# Redesigning a nanobody against Caspase-1-A

The target was Caspase-1-A from Percomorphaceae: MAATLMENRTRFVDRCSKEVINQLLDDLLLDGIINDGEKESILEENNSRADKARNLIDVVRMKGDVPSMALINHLQQRDPMLHALLLGL

The starting nanobody, numbered sequentially like the target, was: QVQLVESGGGSVQAGGSLRLSCAASGYTFSNNTTAWFRQAPGKGDERVAVIFASVGKTNYADSVKGRFTISQDNAKNTVYLQMNSLKPEDTALYYCASLYIDGGGKYEKNWGQGTQVTVSS

A model of the two together, with the target as the first chain:
Amino acid sequence: MAATLMENRTRFVDRCSKEVINQLLDDLLLDGIINDGEKESILEENNSRADKARNLIDVVRMKGDVPSMALINHLQQRDPMLHALLLGL
Amino acid sequence: QVQLVESGGGSVQAGGSLRLSCAASGYTFSNNTTAWFRQAPGKGDERVAVIFASVGKTNYADSVKGRFTISQDNAKNTVYLQMNSLKPEDTALYYCASLYIDGGGKYEKNWGQGTQVTVSS
């Protein structure tokens, strides 16, 4: 699933809304996939929505396939249209 | 073994209606995302309708909005596409596709073979 995120990185960055980014960060924090420092870094060290999305997807995909699958599953609930687009449907 | 089979295609005059069916075997639609696509000669594939069963939502291409309706009947393990007010531009091979999580937790796509729809003026 990390490869799936890499292949679809541009689509995620272009389409993921500010609201969904915040929801996904909260979901991943609750999962224990990211910690408070990582969430804070993504939100506070990136000026634009697109940069926040880039850092979110990059942090998660570089953690491996299990964290990457968790992001994809959360996206199914938070933005089902984007989820379908990333998985080629 | 997963198989999707479309039916209900055929020839109809403009203004008519058809209902397409996508029946699954070896697989249940359940909470999975399923879409109808069409391929007209000389054009790429167009996603005309999608059902996000996990959240109970649907979406349509602008070209079919208000005329086509996607639905799912879990008891019959079938996804439908009701096509009303058909136009010659709707002529295409229609096929369904579904996302599914396999036994290893991996997303897979399954495609049907398609059913031809021909709309004459």

All structures were predicted, and every binding outcome was computed from their interfaces rather than measured.

## 1. T33G + V55A

T33G + V55A was predicted to diminish binding. The binder's T33, in CDR1, had rested against target L89, and its V55, in CDR2, against target Q77 and P80. The variant could not be placed reliably. Trimming these side chains probably removed useful packing, though either mutation could have been responsible.

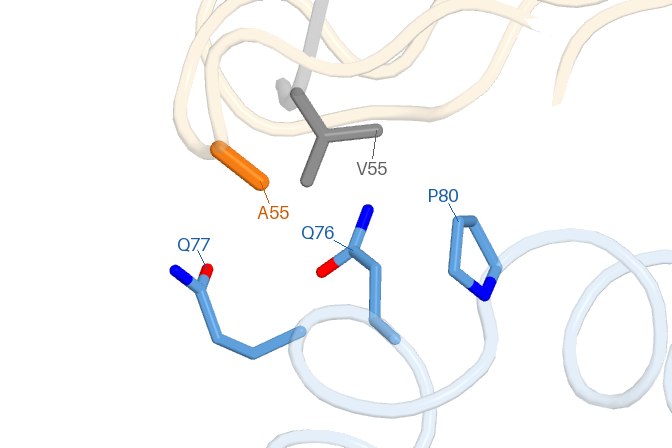
V55A beside target Q76, Q77 and P80, with the old side chain gray, the new one orange and target residues blue. In every panel, a dashed line is a polar contact in that particular model; the text counts only contacts that most of the models share.

## 2. T34L

T34L made the nanobody less likely to bind, by the model. This CDR1 threonine had only grazed target L89, and the leucine variant had no dependable binding geometry. So faint a contact did not explain the loss.

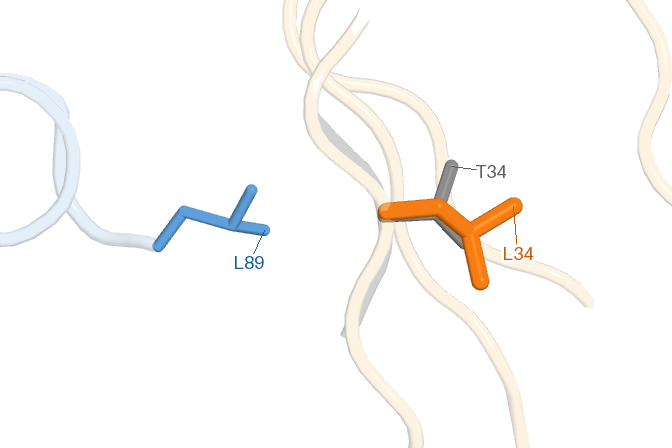
T34L near target L89.

## 3. Y107Q + K109Q

Y107Q + K109Q, both in CDR3, brought a large predicted loss. Y107 had lain against target M1, M69, I72, H83 and L87, with hydrogen bonds to N73, Q76 and H83. The binder's K109 had touched target G88 and hydrogen-bonded to its backbone. No convincing complex emerged, suggesting that glutamine could not replace the ring, the long charged side chain, or both.

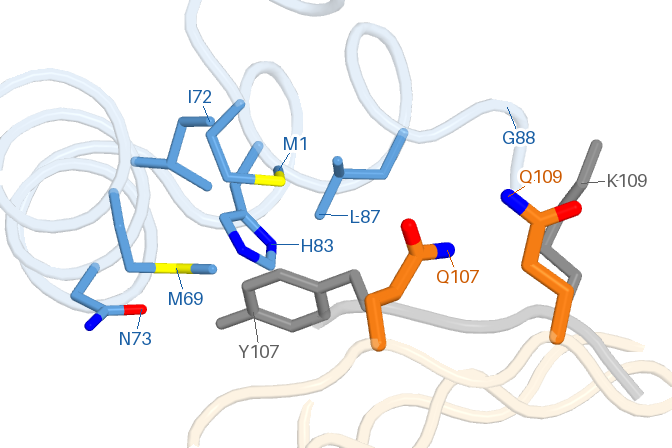
Y107Q + K109Q overlaid on the earlier pose, with target M1, M69, I72, N73, H83, L87 and G88.

## 4. K109S

K109S alone was expected to hurt binding severely. The variant's placement was uncertain, but serine was probably too short to reproduce lysine's hydrogen bond to the backbone of target G88. It also lacked the positive charge that suits a carbonyl oxygen.

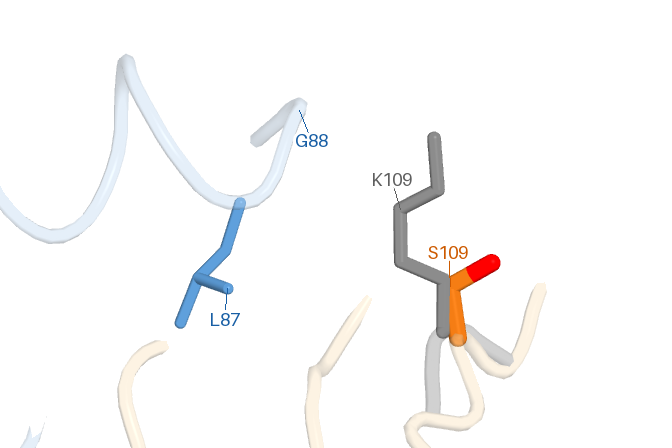
K109S overlaid on the earlier pose, near target L87 and G88.

## 5. A97I

A97I left predicted binding essentially unchanged. At the base of CDR3, alanine had scarcely reached target L89, whereas isoleucine packed against it. The added hydrophobic contact brought no clear benefit, so the starting design remained the current lead.

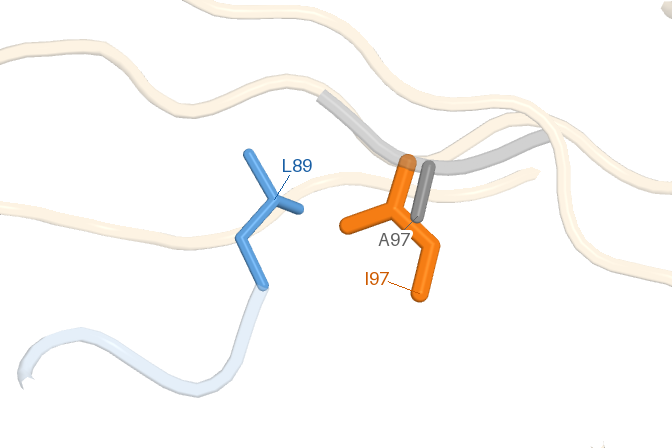
A97I beside target L89.

## 6. Y107K

Y107K was predicted to diminish binding sharply, and the model found no reliable pose. A flexible, charged lysine was presumably a poor substitute for a flat ring that had covered the target's hydrophobic M1, M69, I72 and L87.

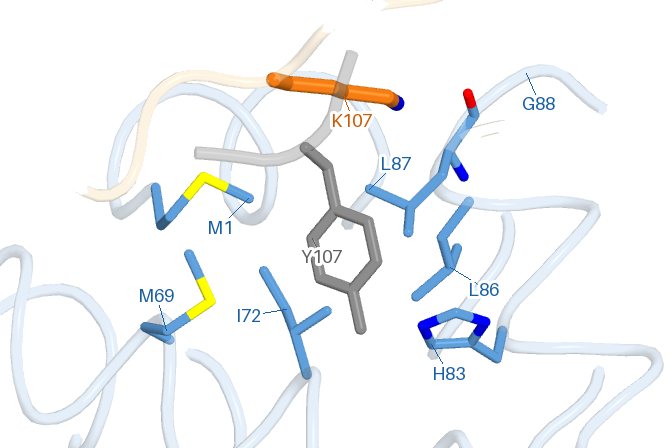
Y107K overlaid on the earlier pose, among target M1, M69, I72, H83 and L87.

## 7. F52W + G105L

F52W + G105L was predicted to boost binding and became the current lead. In CDR2, F52 had contacted target P80 and M81. Tryptophan kept both, reached H83 and A84, and formed hydrogen bonds with H83 and the P80 backbone. Its larger ring and NH donor plausibly suited this partly polar helical surface. In CDR3, L105 packed against target M69, which glycine had hardly met, so either mutation could have driven the gain.

Elsewhere, binder R47 gained packing with target L89, binder S54 hydrogen-bonded to target Q76, and binder V55 exchanged target P80 for Q76. Binder Y107 lost its contact with target M69 and its hydrogen bond to Q76.

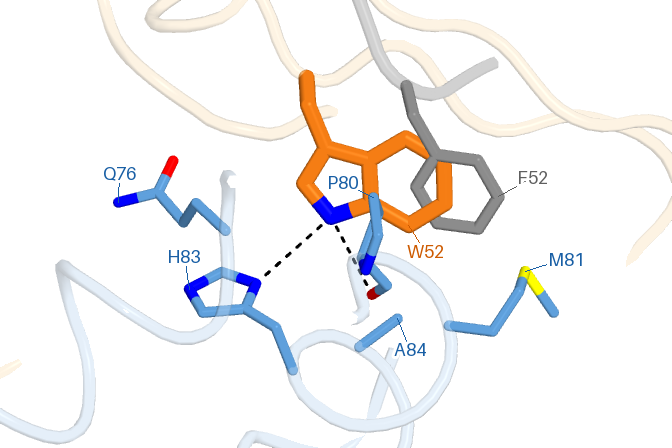
F52W with target Q76, P80, M81, H83 and A84.

## 8. S54D + L99Y

With S54D + L99Y, the modelled interface deteriorated greatly. S54, in CDR2, had hydrogen-bonded to target Q76, while L99, in CDR3, had nestled against target L87 and L89. The new arrangement was unresolved. Aspartate's charge may have disturbed the polar contact, or tyrosine may have crowded the leucines.

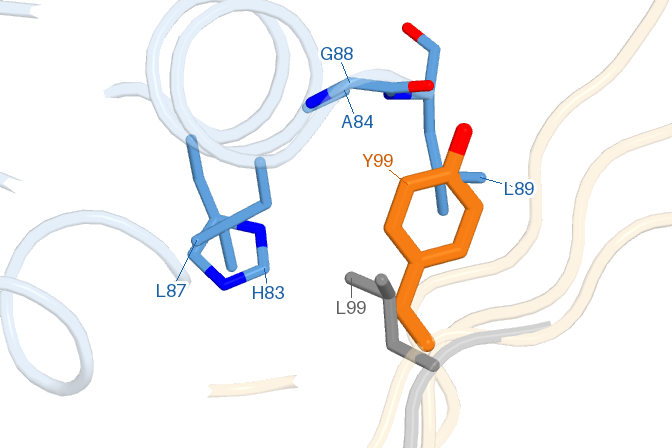
L99Y overlaid on the earlier pose, near target H83, A84, L87, G88 and L89.

## 9. N59I + K109V

N59I + K109V was far less likely to bind, by the model, and had no trustworthy pose. N59, in CDR2, had touched target M81. Binder K109 had packed against target L89 and bonded to the G88 backbone. Valine's side chain cannot make that bond, echoing K109S, although N59I may also have contributed.

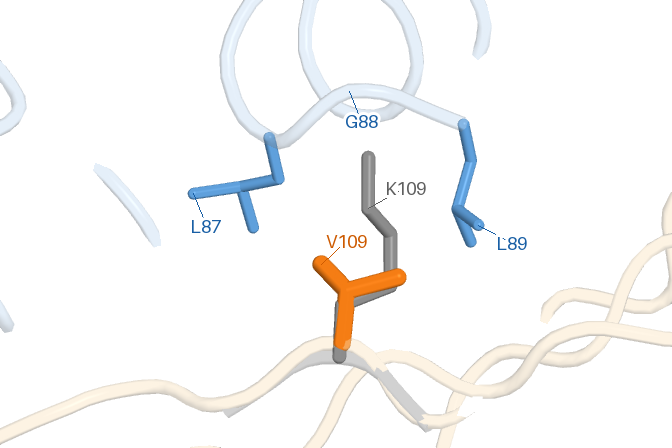
K109V overlaid on the earlier pose, beside target L87, G88 and L89.

## 10. A97F

A97F produced a large predicted loss. Alanine had only brushed target L89, and the variant could not be positioned with confidence. Since isoleucine had been tolerated in the starting design, the site perhaps had room for moderate growth but not for a rigid ring.

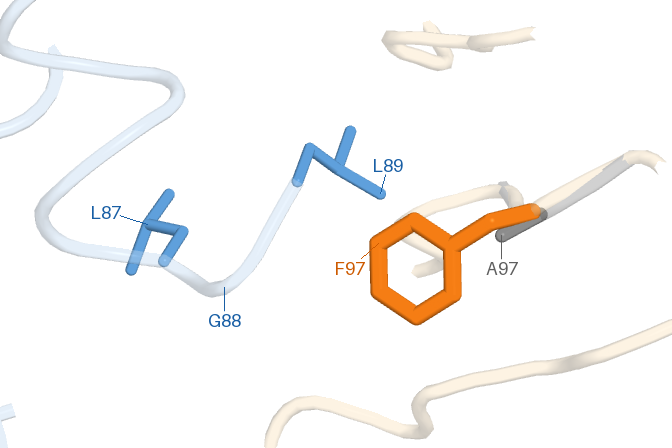
A97F overlaid on the earlier pose, near target L87, G88 and L89.

## 11. T33V + K106S

T33V + K106S was expected to hurt binding. Valine retained threonine's packing against target L89. In CDR3, K106 had skimmed target M1, and serine skimmed both M1 and M69. Binder W52 even gained contact with target Q76, so the contacts left the decline unexplained.

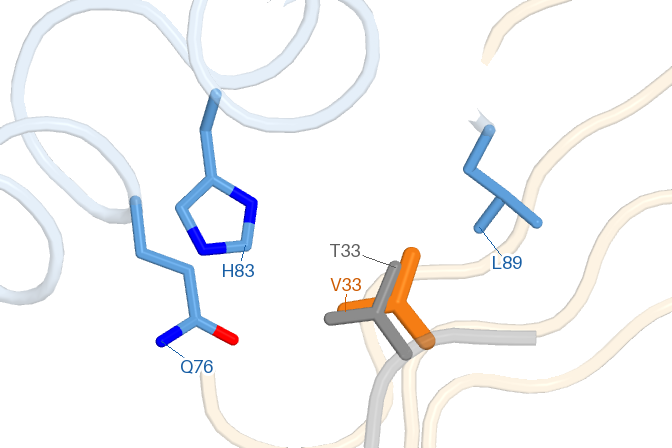
T33V with target Q76, H83 and L89.

## 12. T34Y + K106L

T34Y + K106L was predicted to diminish binding greatly. The original residues had made only marginal contact with target L89 and M1, respectively, and no credible complex was obtained. Together with T34L, this suggested that bulk at binder position 34 might disturb the nanobody's own structure, though K106L could not be excluded.

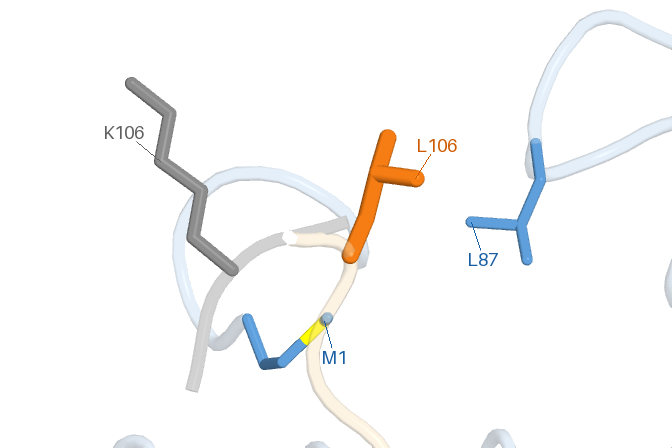
K106L overlaid on the earlier pose, near target M1 and L87.

## 13. N59Q + Y107F

N59Q + Y107F gave a steep predicted loss, leaving the binding geometry uncertain. Binder Y107 had packed against target M1, I72 and L87 and hydrogen-bonded to N73. Phenylalanine kept the ring but lacked the hydroxyl, which may have been the costly change. Lengthening binder N59 beside target M81 remained another possible cause.

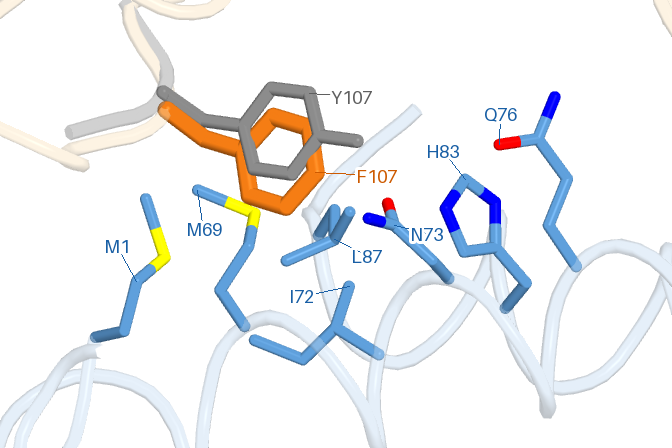
Y107F among target M1, M69, I72, N73, Q76, H83 and L87.

## 14. N59Y + K106S

With N59Y + K106S, the modelled interface improved, and this variant became the current lead. Tyrosine packed against target M81, as asparagine had, while binder position 106 traded a glancing contact with target M1 for one with M69. Binder R47 and W52 gained contacts with target M81 and Q76, respectively.

Aromatic rings pair well with methionine, making Y59 a plausible source of the gain. However, K106S had now accompanied both a loss and a gain, and neither mutation was tested alone.

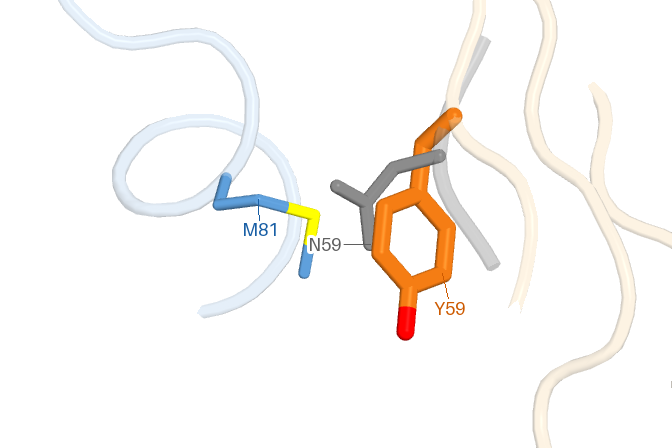
N59Y beside target M81.

## 15. F29L

F29L was expected to help binding and was kept in the current lead. Neither residue at this CDR1 position made steady contact with the target, but binder L105 gained a backbone-to-backbone hydrogen bond with target M1. The effect was probably indirect, perhaps through a shift in how the loops sat.

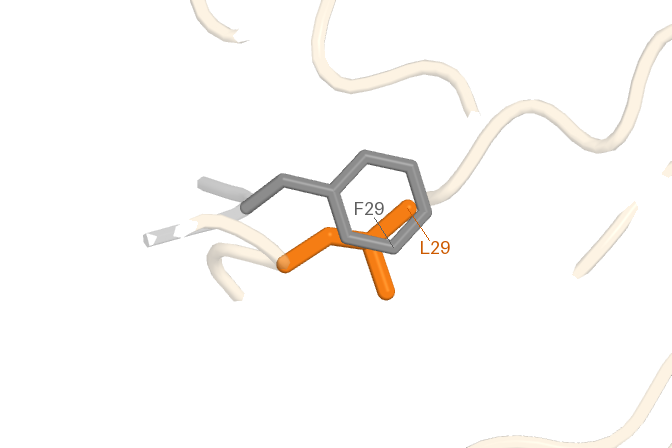
F29L, with no target residue close enough to be drawn.

## 16. K57N + I101N

K57N + I101N made binding much less likely, by the model. In CDR2, K57 had hydrogen-bonded to the backbone of target Q77, whereas asparagine lay against P80 instead. In CDR3, position 101 moved from lightly touching target M1 to lightly touching M69. Binder L105 gained contact with target V66, but binder T33 and W52 both lost their packing against target H83. The lost bond and packing probably outweighed the additions, though the two mutations' effects could not be separated.

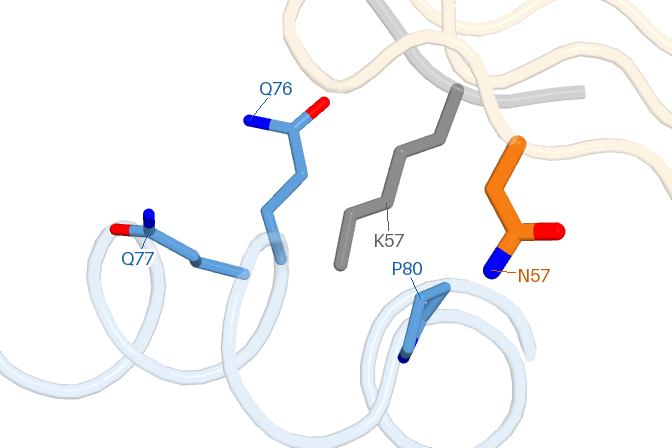
K57N with target Q76, Q77 and P80.

## The final design and what the target favors

The best design was variant 15, carrying F29L + F52W + N59Y + G105L + K106S. It was predicted to bind far better than the starting nanobody, with moderate confidence in its modelled interface.

Its sequence was: QVQLVESGGGSVQAGGSLRLSCAASGYTLSNNTTAWFRQAPGKGDERVAVIWASVGKTYYADSVKGRFTISQDNAKNTVYLQMNSLKPEDTALYYCASLYIDGGLSYEKNWGQGTQVTVSS

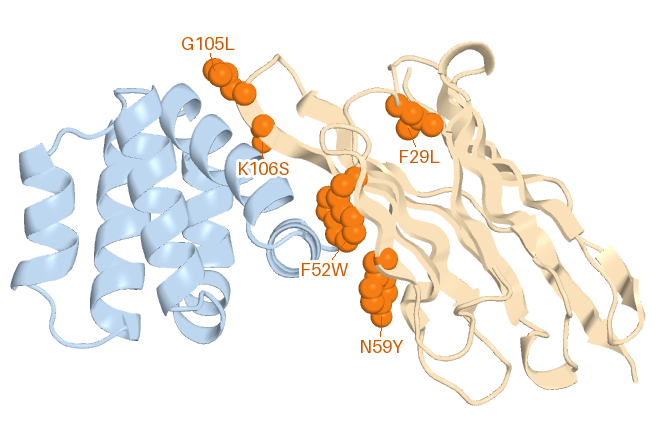
The whole final complex, with the target pale blue, the binder pale orange and side chains that differ from the start as orange spheres.

The predictions favored aromatic binder residues against the target's helices: W52 over P80, M81 and H83, Y59 on M81, and Y107 against I72 and L87 with a hydrogen bond to N73. Around target L89, they favored keeping the binder's T33, F37, R47 and L99, which supplied packing and, from R47, a bond to the target backbone.

The preferred polar anchors were a small serine at binder position 54, bonding to target Q76, and long lysines at 57 and 109, reaching the backbones of target Q77 and G88. Leucine was favored at binder position 29, away from the interface, while binder L105 and S106, like W52 and Y59, were supported only in paired mutations.

The predictions argued most directly against lysine at binder position 107, serine at 109, phenylalanine at 97 and leucine at 34. Paired mutations also cautioned against removing the Y107 hydroxyl, trimming T33, V55 or K57, placing a charge at 54 or enlarging L99.